The target is an MTH1187 family thiamine-binding protein from an Actinomycetota bacterium: MLAELSITPLCEIEDSADWMAQVINKIDESGLKYQVTAMGTLIETDDWDSLMETIHDCQKIMLTHCPRVQTDLRIDEHLGQKSLLTSRVEQMENITNKEFH

The starting design is an 81-residue minibinder: MKNLKKDKDKDRKKYYYTIRIRIIAEKEGDKVIYTITIEVTGNGKELKYDFVLTDDDENNWRIIRRLLREVIRKALKELLQ

A model of the two together, with the target as the first chain:
């Protein structure tokens, strides 16, 4: 899964490398594969729970700088008839090697 | 059986879809209010869902994770029909 993440403060704050660096450092600490771009941060992962936890942590950081924060997440999917959620369930079952005995 | 395989290969192009999620988090005292918009686009269709959550932050985020999974699954089922 490839996701594009953008976090935008919806208040008057100075453009500062400080809050941007804190957000990027949080993404780096997550262990997720990522690349910073001019339009946001690309994250490549099959771990939905880790992605959501990382986004939550980034939102908490931004809320210390601004009382209103917008988070945008874009996911493009082009796998056949498989849905995003169906693919994640199948991957989790494969990882555990046996779901039920 | 050959025609079924050929049709399945062509249908792969039709299952291109984009999921856009917008979360607006706003502090109100000790709470965070979440306004969530989910837009799913694919197969020539567009579906949009809106939610507002006003509980404790940990409870809200647990709900957001489950909600996104359920809404996306529902939207994809609808787009594939």
């Amino acid at each position: 899964m490839l996701a594009e993440l953008s976090i935008t403060p919806l208040c008057e704050i100075e453009d500062s490398a400080d809050w941007m660096a804190q957000v990027i450092n949080k993404i780096d600490e997550s262990g997720l594969k990522y690349q910073v771009t001019a339009m946001g941060t690309l994250i490549e992962t099959d771990d939905w729970d880790s992605l959501m936890e990382t986004i939550h942590d980034c939102q908490k950081i931004m809320l210390t700088h601004c009382p209103r924060v917008q988070t945008d997440l874009r996911i493009d999917e082009h796998l056949g008839q498989k849905s995003l959620l169906t693919s994640r369930v199948e991957q989790m079952e494969n990882i555990t090697n046996k779901e039920f005995h | 059986m050959k025609n079924l395989k050929k049709d399945k290969d062509k249908d792969r192009k039709k299952y291109y879809y984009t999921i856009r999620i917008r979360i607006i988090a706003e502090k109100e005292g000790d709470k965070v209010i979440y306004t969530i918009t989910i837009e799913v686009t694919g197969n020539g269709k567009e579906l949009k869902y809106d939610f507002v959550l006003t509980d404790d932050d940990e409870n809200n985020w647990r709900i957001i994770r489950r909600l996104l999974r359920e809404v996306i699954r529902k939207a994809l089922k609808e787009l594939l029909q």

The site combines a target strand, Arg68 to His78, with a helical face running from Trp48 to Leu63. The binder's first strand pairs with the target strand through backbone hydrogen bonds, while its second helix lies against the helical face. All structures and binding effects here are computed, so however plausible, they remain unmeasured predictions. Each candidate is built on and compared with the baseline, the best design so far.

## Candidate 1: Y15L/I23L

Binder Tyr15, in the loop before the first strand, packs against target Gln81, and Ile23, within the strand, forms a backbone hydrogen bond with target Thr71. The pair of mutations is predicted to be beneficial and becomes the baseline.

Leu15 rests against target Leu79 and bonds to it backbone to backbone. Leu23 keeps the Thr71 bond, while binder Tyr16 loses contact with Asp76. Longer strand pairing may explain the gain, but neither mutation can be credited alone.

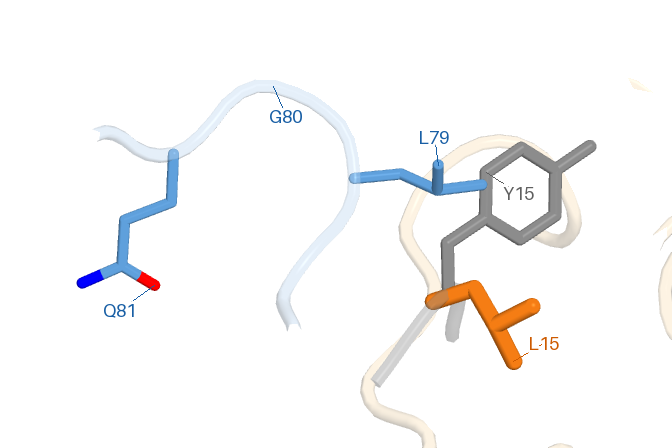
Y15L is shown near target Leu79, Gly80 and Gln81, with the old side chain gray, the new one orange and target residues blue. The close-ups each come from a single predicted structure, whose polar contacts are dashed; the description keeps to bonds found in a majority of the models.

## Candidate 2: L23T

Binder Leu23 meets target Thr71 through its backbone. With threonine here, the modelled interface deteriorates, and leucine stays.

The backbone bond survives, but binder Tyr34 loses its packing with target Gln59, as does binder Trp61 with Ile55. A smaller, more polar side chain may give less support to the surrounding packing.

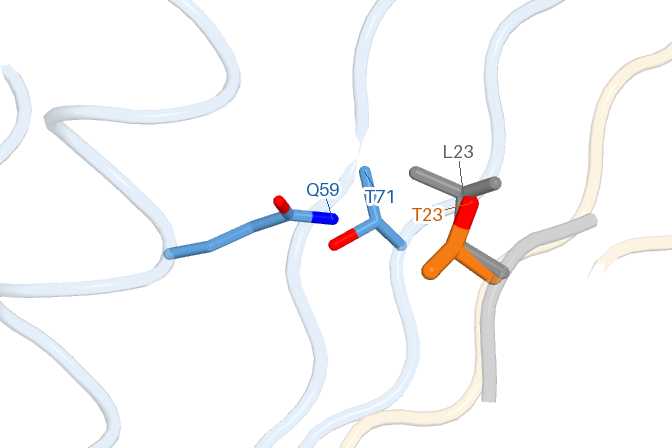
L23T is shown with target Gln59 and Thr71, the old binder overlaid on the new pose.

## Candidate 3: I21L/A25N

In the first strand, binder Ile21 packs on target Leu73 and Ala25 on Leu63, and their backbones pair with Leu73 and Val69, respectively. The combination is predicted to be neutral and is not kept.

Leu21 and Asn25 reproduce these contacts, which probably explains the tolerance. Elsewhere, binder Arg65 gains a salt bridge to Glu53, while binder Val32 and Tyr34 lose contact with the target helix.

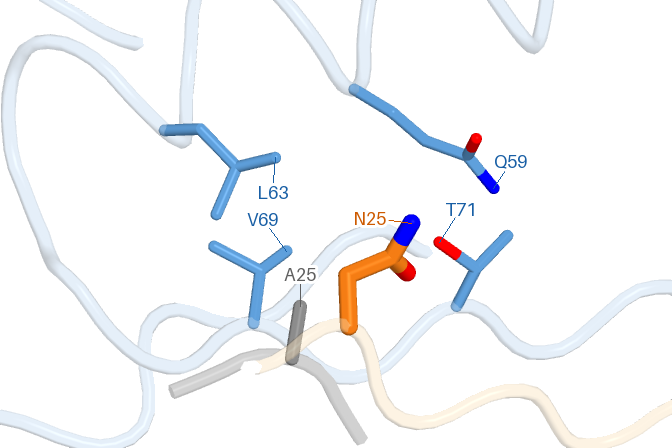
A25N is shown among target Gln59, Leu63, Val69 and Thr71.

## Candidate 4: T18I

Binder Thr18, in the first strand, hydrogen-bonds to target Asp76. Isoleucine brings no appreciable predicted change, so the baseline stands.

Lacking a hydroxyl, Ile18 packs against target Arg74 instead. Binder Tyr16 now bonds to Asp76 and Ile19 packs on Ile75, which may offset the lost bond.

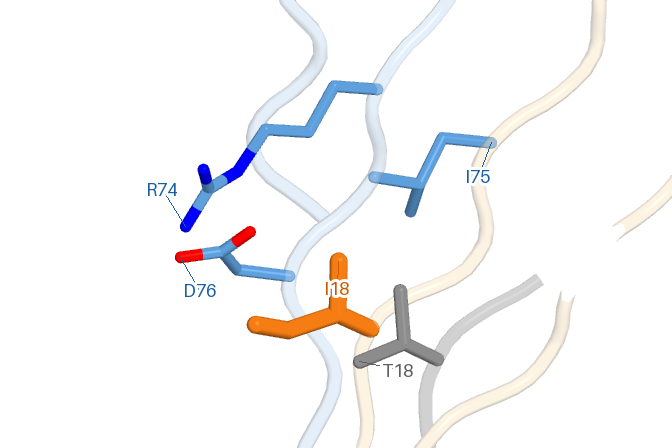
T18I is shown beside target Arg74, Ile75 and Asp76.

## Candidate 5: K27I

At the end of the first strand, binder Lys27 packs on target Leu63 and Pro67, bonds to the Leu63 backbone, and pairs its own backbone with Pro67. The modelled interface is essentially unchanged, and lysine is retained.

Ile27 preserves all of this except the bond to Leu63. Lysine's hydrocarbon stem, which isoleucine can mimic, may matter more here than its charged tip.

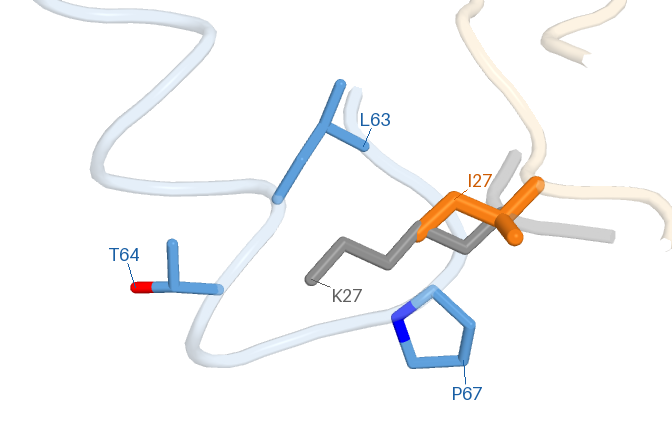
K27I is shown with target Leu63, Thr64 and Pro67.

## Candidate 6: R22L/I24Q

Both positions lie on the same face of the first strand. Binder Arg22 packs on target Gln70 and forms a salt bridge with Asp72, while Ile24 packs on Arg68 and Gln70. The result is a predicted loss, and the pair is dropped.

Leu22 touches Gln70 and Asp72 but cannot pair with a charge. Gln24 hydrogen-bonds to Gln70 but leaves Arg68, which also loses its salt bridge with binder Glu26. Weaker charge pairing is a plausible cause, though this candidate cannot separate the mutations.

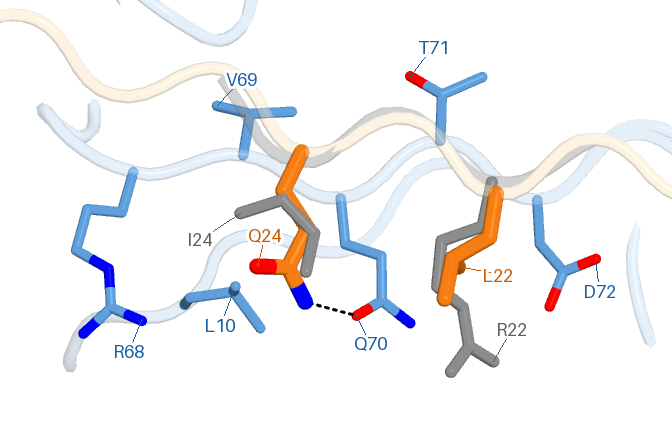
R22L and I24Q are shown with target Leu10 and the strand from Arg68 to Asp72.

## Candidate 7: Y34T

Binder Tyr34, in the second strand, packs against target Gln59. The modelled interface improves with threonine, and this candidate becomes the baseline.

Thr34 makes no steady contact with the target. Binder Asp57 gains packing on Lys60, while Ala25 and Val32 lose theirs on Leu63. Removing the bulky ring may let the binder settle differently against the helix, but the contacts alone do not explain the gain.

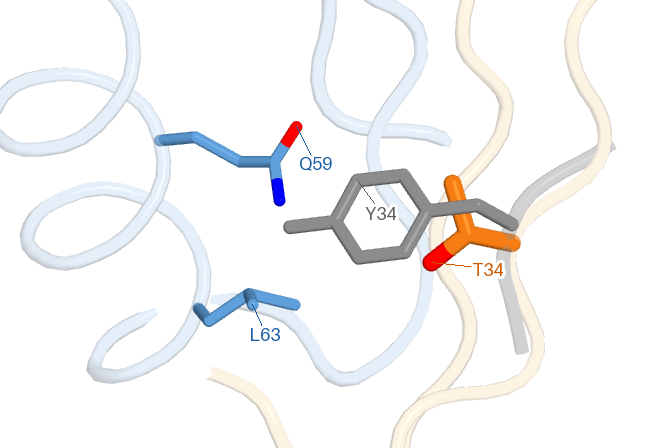
Y34T is shown near target Gln59 and Leu63.

## Candidate 8: E26Q

Binder Glu26, late in the first strand, packs on target Arg68 and forms a salt bridge with it. Removing the charge is predicted to be neutral, and the baseline is unchanged.

Gln26 keeps the packing and hydrogen-bonds to both Arg68 and the Pro67 backbone. An amide of similar size seems an adequate substitute for the carboxylate.

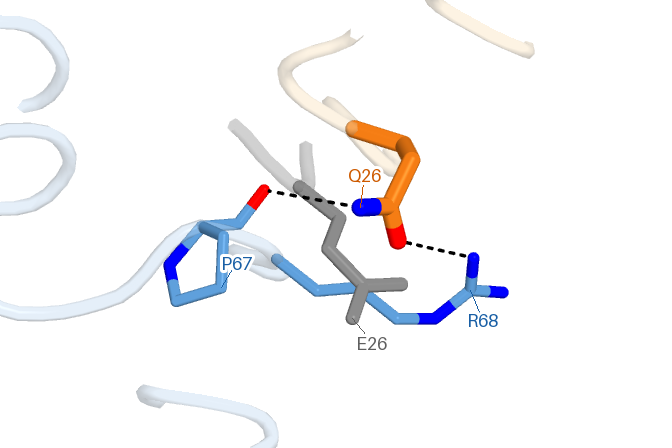
E26Q is shown beside target Pro67 and Arg68.

## Candidate 9: K27Q

In the current baseline, binder Lys27 packs on target Leu63 and pairs its backbone with Pro67. Glutamine yields neither a predicted gain nor a loss and is not adopted.

Gln27 keeps the backbone bond and packs on Pro67 instead of Leu63. Together with K27I, this suggests that the position needs no positive charge.

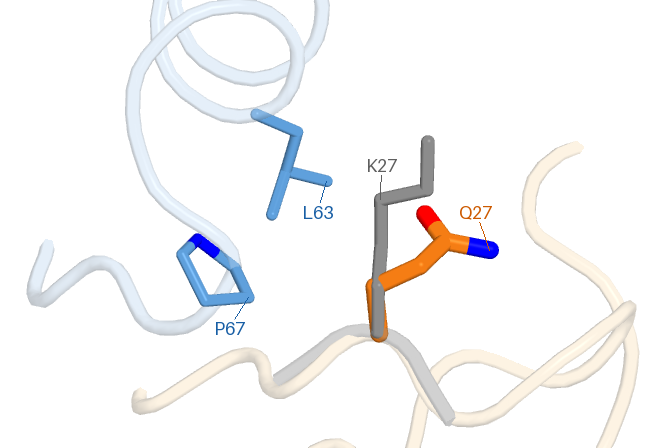
K27Q is shown with target Leu63 and Pro67, the old binder overlaid on the new pose.

## Candidate 10: R20Y

Binder Arg20, midway along the first strand, lies close to the like charge of target Arg74. The modelled interface holds steady with tyrosine, so arginine remains.

Tyr20 only grazes target Leu73. Any repulsion was perhaps mild, as it often is between solvent-exposed charges, and the ring adds little packing.

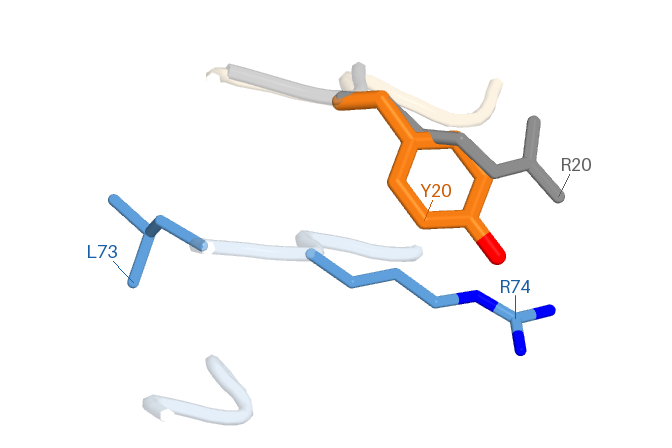
R20Y is shown near target Leu73 and Arg74.

## Candidate 11: I24Q

Binder Ile24, which packs on target Arg68 and Gln70, now changes without its neighbor Arg22. The mutation is predicted to be neutral and is set aside.

Gln24 again gives up Arg68 and hydrogen-bonds to Gln70, apparently an even trade. This points to R22L, or its combination with I24Q, as the source of the predicted loss in candidate 6, although the baseline has since changed.

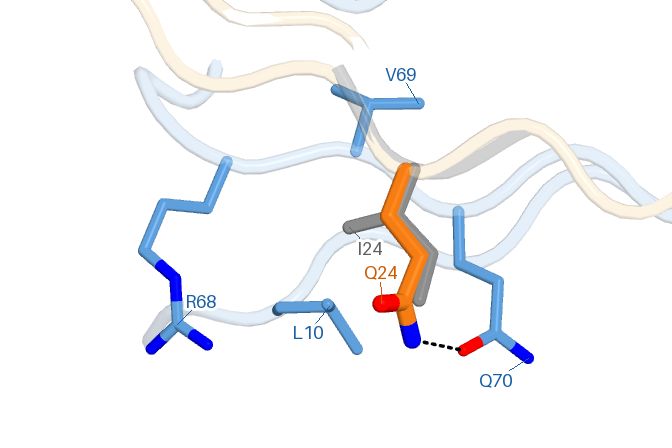
I24Q is shown with target Leu10, Arg68, Val69 and Gln70.

## Candidate 12: Y17F/R69M

Binder Tyr17, early in the first strand, packs on target Glu77 and pairs with its backbone. Arg69, in the second helix, packs on target Trp48 and forms a salt bridge with Asp49. Little changes in the prediction, and neither mutation is carried forward.

Phe17 keeps the backbone bond and shifts its packing to Leu79, a suitable partner for a nonpolar ring. Met69 stays on Trp48 without the salt bridge, suggesting that the bridge is dispensable, unless Phe17 compensates.

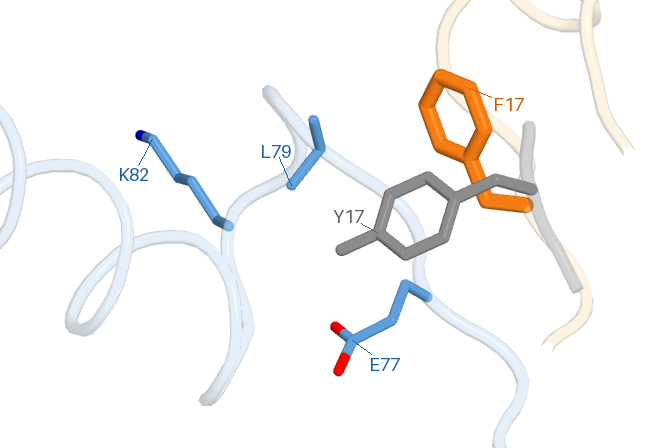
Y17F is shown with target Glu77, Leu79 and Lys82.

## Candidate 13: A25F

Binder Ala25 now contacts the target only through its backbone bond with Val69. The much larger phenylalanine is predicted to be neutral, and alanine stays.

Phe25 keeps that bond and reaches target Gln59 and Leu63, while binder Asp57 and Trp61 gain hydrogen bonds to Gln59. However, binder Ile24 and Glu26 lose interactions with Arg68, and Lys27 leaves Leu63. These changes may cancel.

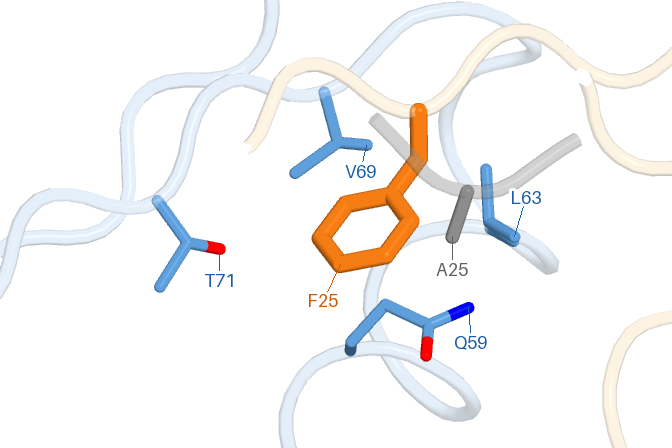
A25F is shown among target Gln59, Leu63, Val69 and Thr71.

## Candidate 14: Y16S

Binder Tyr16, at the start of the first strand, packs on target His78. With serine the modelled interface neither improves nor deteriorates, leaving the baseline in place.

Ser16 makes only glancing contact with Glu77 and His78, so the ring probably contributes little.

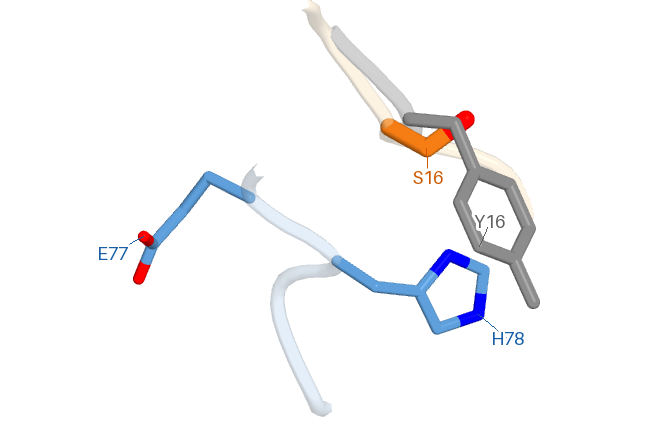
Y16S is shown with target Glu77 and His78, the old binder overlaid on the new pose.

## Candidate 15: E26I/R69E

Binder Glu26 and Arg69 form salt bridges with target Arg68 and Asp49 and pack on Arg68 and Trp48, respectively. The predicted effect of replacing both is negligible, and the pair is not kept.

The bridges disappear, but Ile26 still packs on Arg68 and Glu69 on Trp48. That even a charge reversal near Asp49 is tolerated suggests packing matters more than charge at these positions.

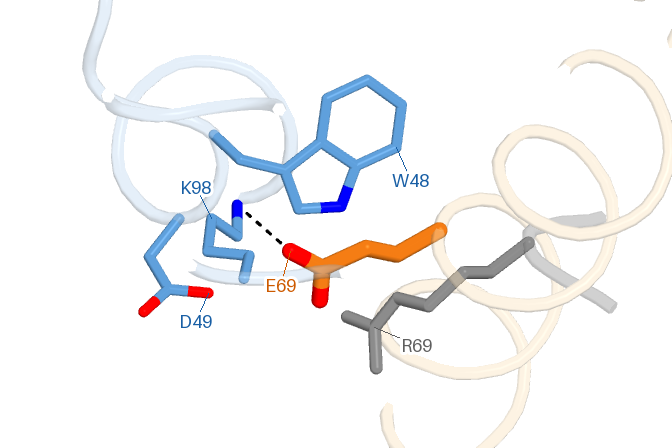
R69E is shown with target Trp48, Asp49 and Lys98.

## Candidate 16: I19V/R69N

Binder Ile19, in the first strand, pairs its backbone with target Ile75, while Arg69 contacts Trp48 and Asp49. This combination is predicted to be neutral, and the baseline stands.

Val19, also branched and well suited to a strand, preserves the backbone bond. Asn69 loses the salt bridge but keeps the Trp48 contact, as methionine and glutamate did, which may explain why all are tolerated.

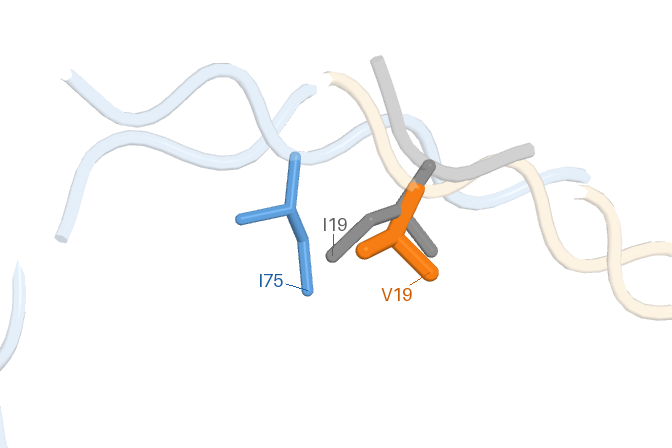
I19V is shown with target Ile75, the old binder overlaid on the new pose.

## What the predictions favor

The best design is candidate 7, which carries Y15L/I23L/Y34T. It improves on the start in the predictions, and its interface is modelled with confidence: MKNLKKDKDKDRKKLYYTIRIRLIAEKEGDKVITTITIEVTGNGKELKYDFVLTDDDENNWRIIRRLLREVIRKALKELLQ

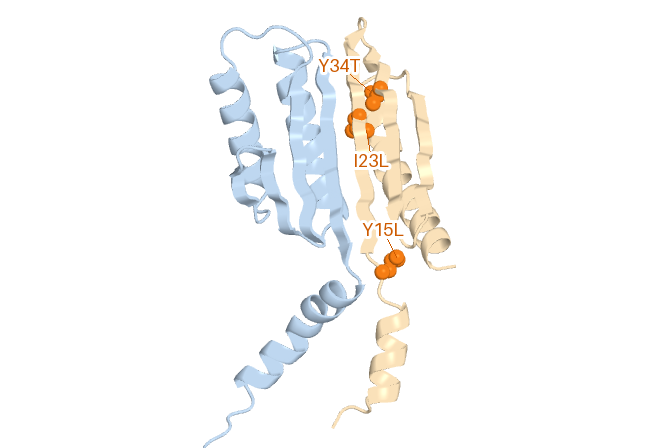
The final complex is shown with the target pale blue, the binder pale orange and the mutated side chains as orange spheres.

The predictions favor a continuous strand pairing, in which the odd-numbered binder residues from 15 to 27 bond to the target backbone from Leu79 back to Pro67. Nonpolar side chains suit positions 15 to 23 of this series, with leucine at 15 and 23 in the best design, while 25 and 27 accept varied chemistry. On the strand's other face, Arg22 opposite target Asp72 appears worth keeping, whereas positions 16, 18, 20, 24 and 26 are tolerant.

In the binder's helix, Trp61 covers target Ile55, His56 and Gln59, Arg65 meets Met52 and His56, and Asp57 and Glu58 lie against Lys60. Leu68, Arg69 and Ile72 pack on target Trp48. Of these binder positions only 69 was varied, and it seems to need contact with Trp48 more than any particular charge.

Threonine is favored over tyrosine at binder position 34, near target Gln59. The changes to avoid are threonine at 23 and, less certainly, leucine in place of Arg22. Extra contacts alone, such as those of Phe25, need not bring a predicted gain.